# Side-chain changes in a minibinder against an SLT domain protein

Target, a putative transglycosylase SLT domain protein (possibly one domain of it): MCICNFAFADCIADIAKQNDLNEMDLRAIVKVESNNNPKAIHRDRNGSVSYGLMQINSIHLAELRKKKIYAKDLFHACTNVRFGATLIRRNLDRYKTMDRAIAMYNPGDPRYVRKVKLARAQIRREQMLSDFVHERPLQLADN

Starting design, an 84-residue minibinder: MTQEEALQIPRIRRFFRELQATLRRVRALPPERRGSPRVQRLVQQVFFAFAQIINPAEDDAPEAQLQAAYRRFERLLRRLQAAI

The predicted pose of the binder on its target:
């Protein structure tokens, strides 16, 4: 059996720290939104488009343009997650709990928080499996 | 409940110690046994069951749900122990 530990050049931990967020929440959202595909793109019936790892919606392009960030740049992994993390941070500041902050990232899906929490468990399983395969001591994520 | 808070619970720390001990036994198996589909499947199932205990799908999981997760982990751990 292939035990795969898919690692980007990993900016997610730093981005989470910069936003005072749990990196496992960001990793879980990336997995749910794009299955870790930085080139993911989805078109809604209303004409909006969602880009990259965190599926950043085109409604944000006006704000991003002020920072010289364009739609094409949202296919770069770290650029995408850096902006998506600010959206989660804004939700956390506004809605006060992480569950609500996550829910409001995709309010049209009543199962979204559950999907993200299950993805967290799957990622933790994958990390523990990788530690086991590479003969590292088994550790919980926040050692 | 955070992962740090879960580790403060004595029962979860005992599960973690039992898991580590069992994994040392898996690692000591000959490579062909360690790589068998059954052992690998059980290892993955045990890891996922433990991850569910320390990182439940809902922050305020009902006690019945938590106890079911404990029983599932213990059952899968015993199956892995029996397979090695």
């Amino acid at each position: 059996m292939c035990i795969c530990n898919f690692a980007f050049a990993d900016c997610i931990a730093d981005i989470a720290k910069q936003n005072d967020l749990n990196e496992m929440d960001l990793r879980a959202i990336v997995k749910v939104e794009s299955n870790n595909n930085p080139k993911a793109i989805h078109r809604d019936r209303n004409g909006s488009v969602s880009y990259g790892l965190m599926q950043i919606n085109s409604i944000h392009l006006a704000e991003l343009r002020k920072k010289k960030i364009y739609a094409k740049d949202l296919f770069h992994a770290c650029t995408n997650v850096r902006f998506g993390a600010t959206l989660i941070r804004r939700n956390l500041d506004r809605y006060k709990t992480m569950d609500r902050a996550i829910a409001m990232y995709n309010p049209g899906d009543p199962r979204y928080v559950r999907k993200v929490k299950l993805a967290r468990a799957q990622i933790r399983r994958e990390q523990m499996l990788s530690d086991f395969v590479h003969e590292r001591p088994l550790q919980l994520a926040d050692n | 409940m955070t992962q740090e808070e879960a580790l403060q619970i004595p029962r979860i720390r005992r599960f973690f110690r039992e898991l580590q001990a069992t994994l040392r036994r898996v690692r000591a198996l000959p490579p062909e046994r360690r790589g068998s589909p059954r052992v690998q499947r059980l290892v993955q199932q045990v890891f996922f069951a433990f991850a569910q205990i320390i990182n439940p799908a809902e922050d305020d999981a009902p006690e019945a749900q938590l106890q079911a997760a404990y029983r599932r982990f213990e059952r899968l751990l015993r199956r892995l122990q029996a397979a090695i």

The site lay mainly toward the target's C-terminus. A helical stretch offered charged Lys117, Arg120, Arg124 and Arg125, then hydrophobic Met128, Leu129 and Phe132, followed by a loop carrying Leu138 and Leu140. The binder met this surface mostly with helices 2 and 4. Every structure here, and every gain or loss, is a computed estimate rather than a measurement.

## L23V/V43I

L23V/V43I was predicted to be beneficial. In binder helix 2, Leu23 had packed against target Phe132, and the smaller Val reached Leu138 too. In helix 4, Val43 had only grazed target Leu129, whereas Ile met Phe132. Binder Arg27 also traded its hydrogen bond to the Phe132 backbone for bonds to the Asp131 and Arg136 backbones. The pair plausibly fitted better around the aromatic ring, and both substitutions were kept.

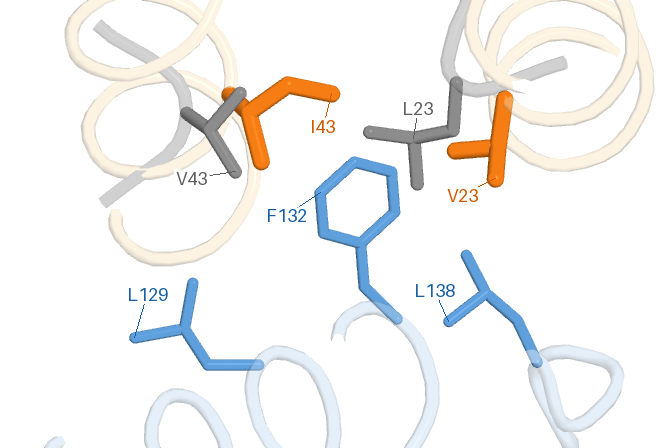
L23V/V43I near target Leu129, Phe132 and Leu138, with old side chains gray, new ones orange and target residues blue. Dashes in these pictures mark polar contacts in a single prediction; a bond that most other predictions lack is treated as absent in the text.

## L19A/F47Y

Computed binding fell sharply with L19A/F47Y, and no reliable pose emerged. Binder Leu19 had rested on target Leu138, while Phe47 in helix 4 had lain among Met128, Leu129, Phe132 and Leu138. Ala removes hydrophobic bulk, and Tyr brings a hydroxyl to a greasy patch, so either could have been responsible.

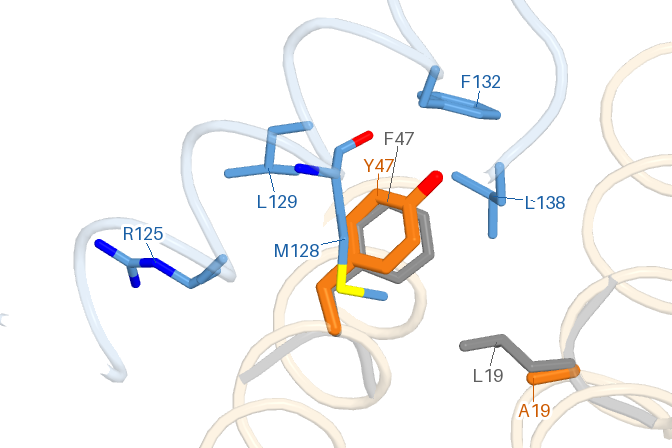
L19A/F47Y laid onto the earlier pose, near target Met128, Leu129, Phe132 and Leu138.

## F47L

F47L alone scored below the best design so far, and its placement was uncertain. Leu is hydrophobic too, but probably could not span the patch that the flat Phe ring had covered.

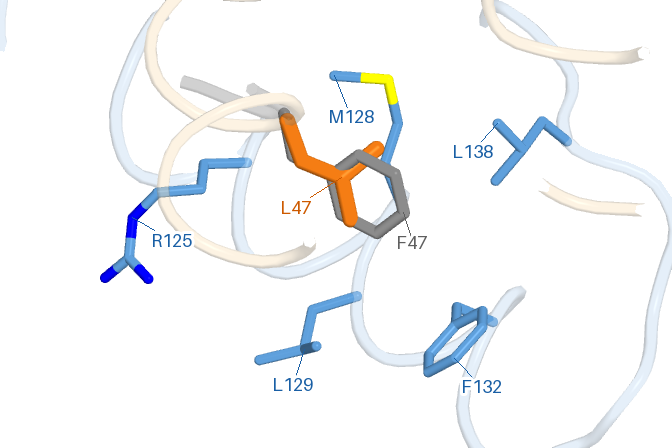
F47L beside target Met128, Leu129, Phe132 and Leu138.

## F47L/F48Q

F47L/F48Q was predicted to weaken binding. This mutant did yield a pose, in which Leu47 retained target Met128, Leu129 and Leu138 but missed Phe132. Binder Phe48 had lain across target Ala121, Gln122 and Arg125, of which polar Gln kept only Arg125. Losing both rings apparently thinned the packing along helix 4.

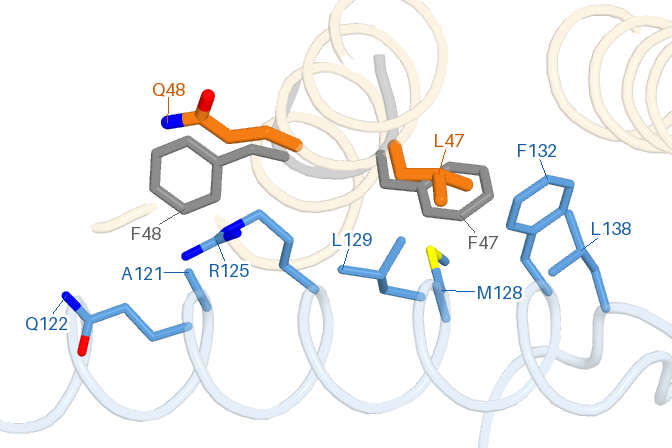
F47L/F48Q with target Ala121, Gln122, Arg125 and Phe132.

## Q3E

Q3E was predicted to strengthen binding and was carried forward. Gln3, in binder helix 1, had merely brushed target Met24, Arg124, Ala141 and Asn143. Glu is similar in size but negatively charged, and its salt bridge with Arg124 likely explained the gain.

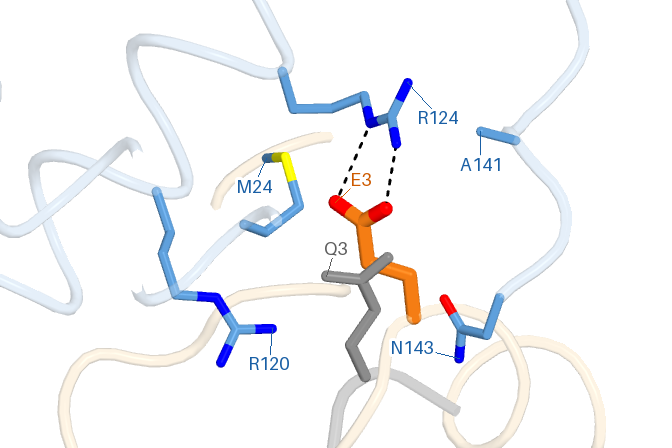
Q3E with target Met24, Arg124, Ala141 and Asn143.

## Q20A/F47L

Q20A/F47L was a far poorer predicted binder, with no dependable pose. Ala could not make the hydrogen bond from Gln20, in binder helix 2, to the backbone of target Leu138. That may have compounded the loss of the Phe47 ring, though Q20A was never tested alone.

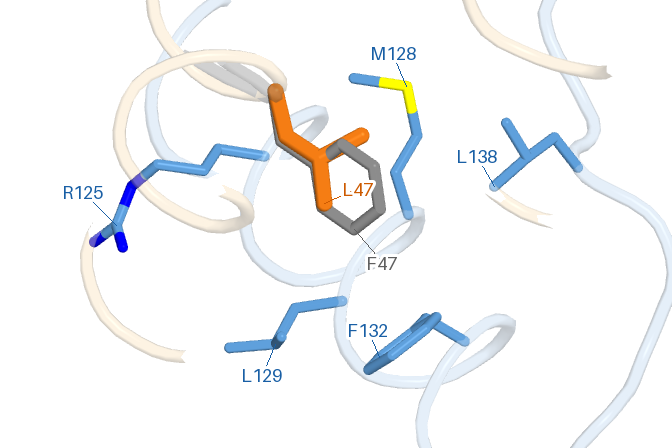
The F47L substitution among target Met128, Leu129, Phe132 and Leu138.

## L7I/F16R

With L7I/F16R, computed binding went up, and both substitutions were retained. Leu7 in helix 1 had packed on target Leu140, but Ile made no lasting target contact. Phe16 in helix 2 had touched Leu138, Gln139 and Leu140, whereas Arg packed on Leu140 and hydrogen-bonded to its backbone. Arg can suit an exposed loop, offering both a hydrocarbon stem and a hydrogen-bonding tip. Binder Phe50 also gained contact with target Met128.

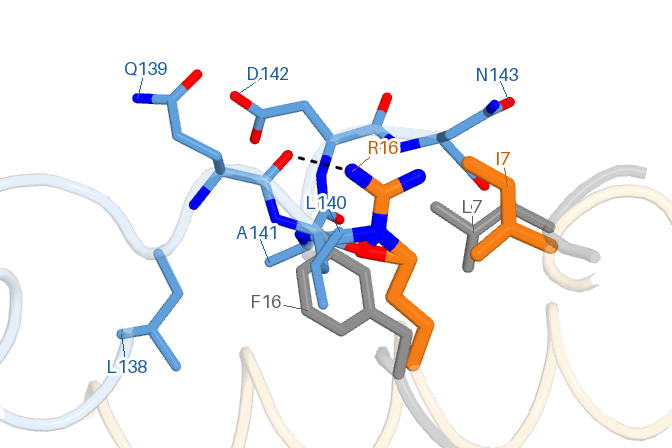
L7I/F16R along target Leu138, Gln139, Leu140 and Ala141.

## I7L/Q65E

I7L/Q65E was predicted to be deleterious. The restored Leu7 reached target Ala141, and Glu65 in helix 5 skimmed Arg114, where Gln had made no stable contact. Meanwhile, binder Glu58 lost its salt bridge to Arg114, so the added negative charge came with no new ion pair.

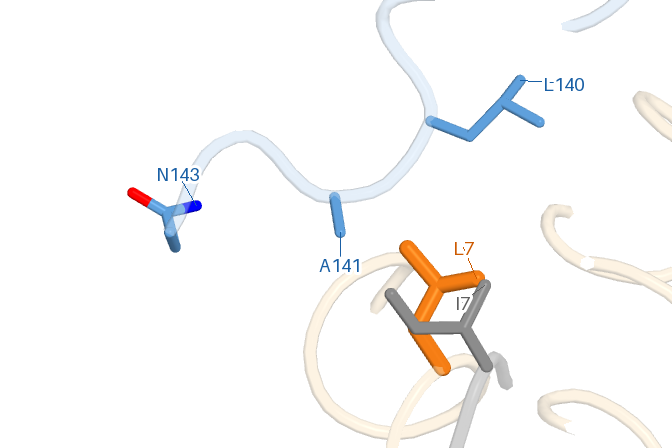
I7L near target Leu140, Ala141 and Asn143.

## V23L

Reverting with V23L scored far below the best design so far. Leu touched target Phe132 and Leu138 just as Val had, but its neighbours suffered. Binder Arg27 lost its hydrogen bond to the Asp131 backbone and its packing on Glu135, and Phe47 lost Leu138. The longer side chain probably crowded this part of the interface.

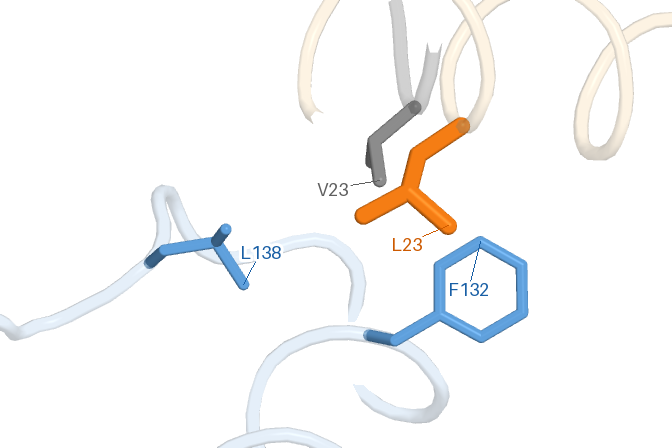
V23L against target Phe132 and Leu138.

## F47M/Q52E

F47M/Q52E was predicted to weaken binding greatly, and the complex could not be modelled reliably. Flexible Met replaced the ring on the hydrophobic patch, while Glu replaced a helix 4 Gln that had scarcely reached target Ala121. The missing ring was the likelier cause, but the effects were not separated.

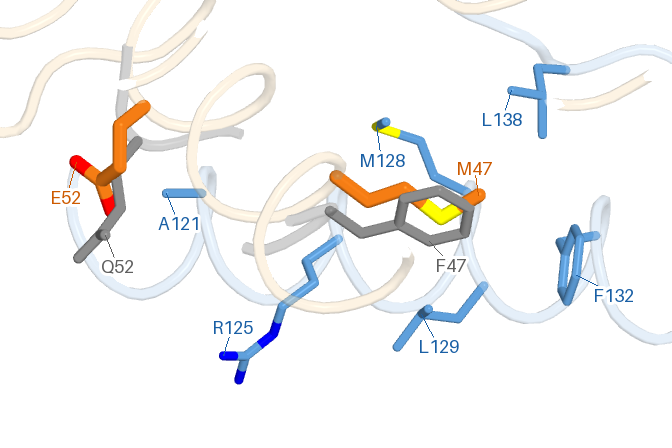
F47M/Q52E near target Ala121, Met128, Leu129, Phe132 and Leu138.

## I7L

On its own, I7L lowered computed binding. Leu gained target Ala141, but binder Phe50 lost Met128. Ile7 may therefore have helped indirectly, by influencing how the binder's own side chains settled.

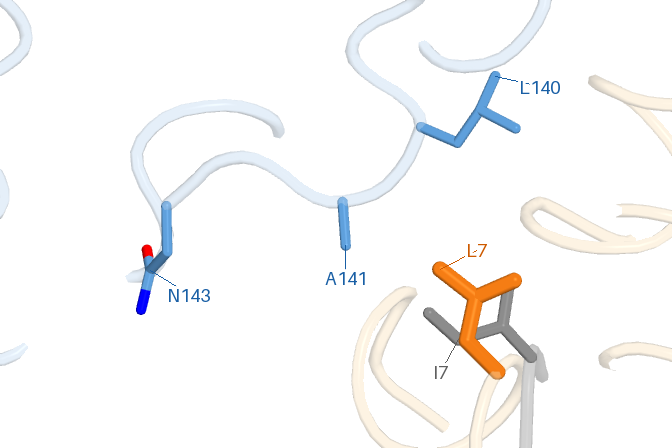
I7L beside target Leu140, Ala141 and Asn143.

## I54Y

I54Y was predicted to be strongly deleterious. Ile54 in helix 4 had packed against target Arg124. Tyr kept that contact and reached Asp142, but the binder shifted, breaking the Glu3 salt bridge to Arg124 and the packing of Ala51 on Arg125 and Asn55 on Arg120. The ring was probably too bulky here.

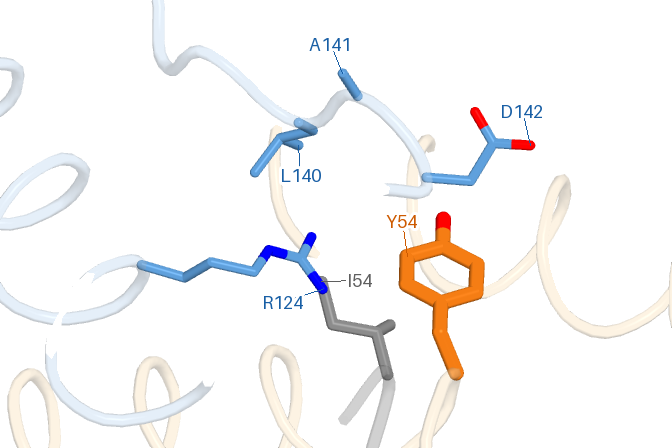
I54Y with target Arg124, Leu140, Ala141 and Asp142.

## V23L/F47M

Computed binding dropped steeply for V23L/F47M. Leu23 kept the same partners as Val, while Met47 held target Met128, Leu129 and Phe132 but missed Leu138. Binder Phe50 and Ala51 also lost Met128 and Arg125, respectively. V23L had been very costly alone, so Met's share was unclear.

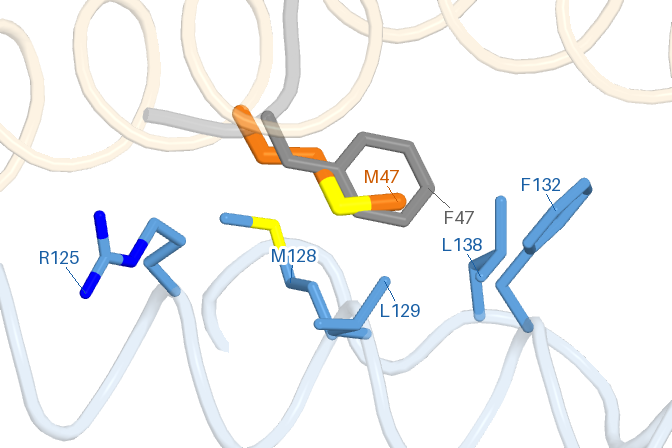
F47M among target Met128, Leu129, Phe132 and Leu138.

## A57W

A57W made a poorer predicted binder. Ala57, in the loop after helix 4, had lightly touched target Arg114 and Lys117, and Trp only grazed Asp99 and Lys117. Binder Asp59 lost its salt bridge to Lys117, suggesting that the large ring disturbed this charged edge without finding a pocket.

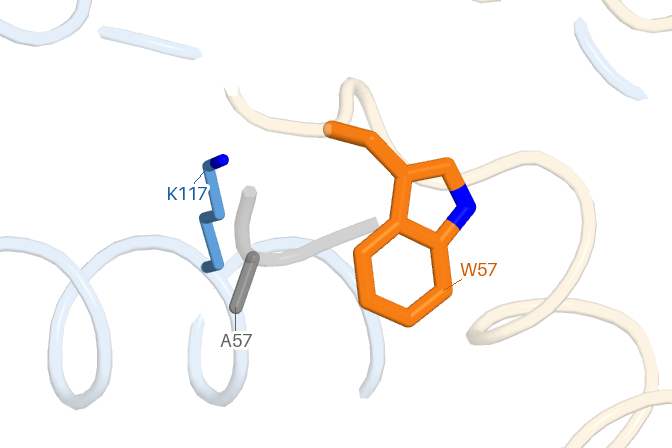
A57W near target Lys117, with the old binder laid onto the new pose.

## I7L/V23L

The double reversion I7L/V23L scored below the best design so far. Leu7 packed on target Leu140, and Leu23 on Phe132 and Leu138. Familiar losses recurred, as binder Arg27 let go of Asp131 and Glu135, and Phe50 of Met128. The contacts did not clearly explain why the drop was milder than with V23L alone.

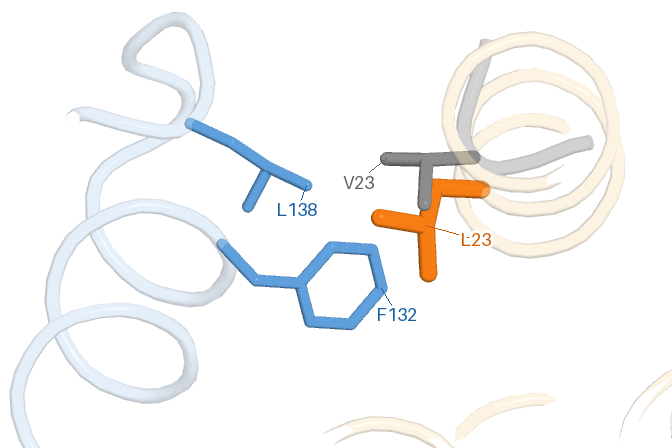
V23L next to target Phe132 and Leu138.

## E3F

E3F was predicted to weaken binding. Phe packed on target Arg124 but gave up the salt bridge, and binder Asn55 lost its hydrogen bond to Arg120. New salt bridges from binder Glu58 to Arg120 and Arg124 did not compensate. As Glu also outscored Gln, position 3 seemed to benefit from negative charge.

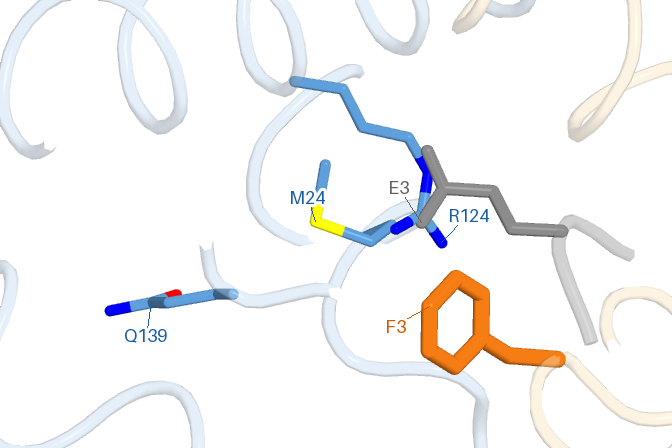
E3F with target Met24, Arg124 and Gln139.

## What the predictions favor

The best design overall carried Q3E/L7I/F16R/L23V/V43I. It scored far above the start, with a confidently modelled interface.

Final sequence: MTEEEAIQIPRIRRFRRELQATVRRVRALPPERRGSPRVQRLIQQVFFAFAQIINPAEDDAPEAQLQAAYRRFERLLRRLQAAI

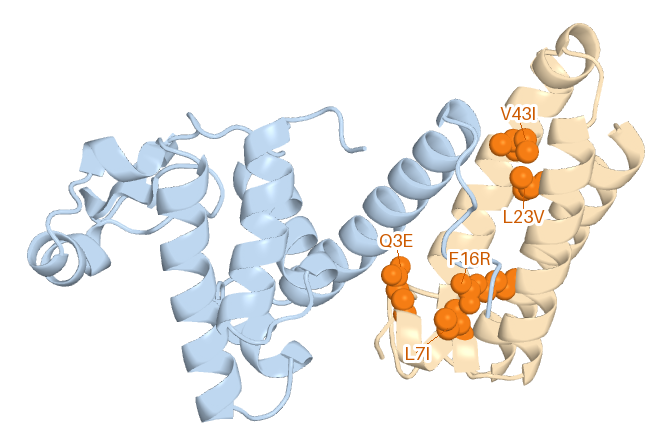
The whole final complex, with the target pale blue, the binder pale orange and side chains that differ from the start as orange spheres.

On the target's hydrophobic patch of Met128, Leu129, Phe132 and Leu138, the predictions favored Phe at binder position 47 and compact Val at 23. Ile43 and Phe50 flanked them, and Phe48 covered target Ala121, Gln122 and Arg125, though none of these was tested alone.

The target's basic residues paired with acids on the binder: Arg124 with Glu3, Arg114 with Glu58, and Lys117 with Asp59. Its exposed backbone took hydrogen bonds from binder Arg27 and Arg16, the latter introduced alongside Ile7, which outscored Leu despite making no steady target contact.

The predictions argued against replacing Phe47, restoring Leu at 7 or 23, removing the charge at 3, or placing large aromatics at 54 and 57. Here a new contact was often a poor trade when neighbouring ones were lost.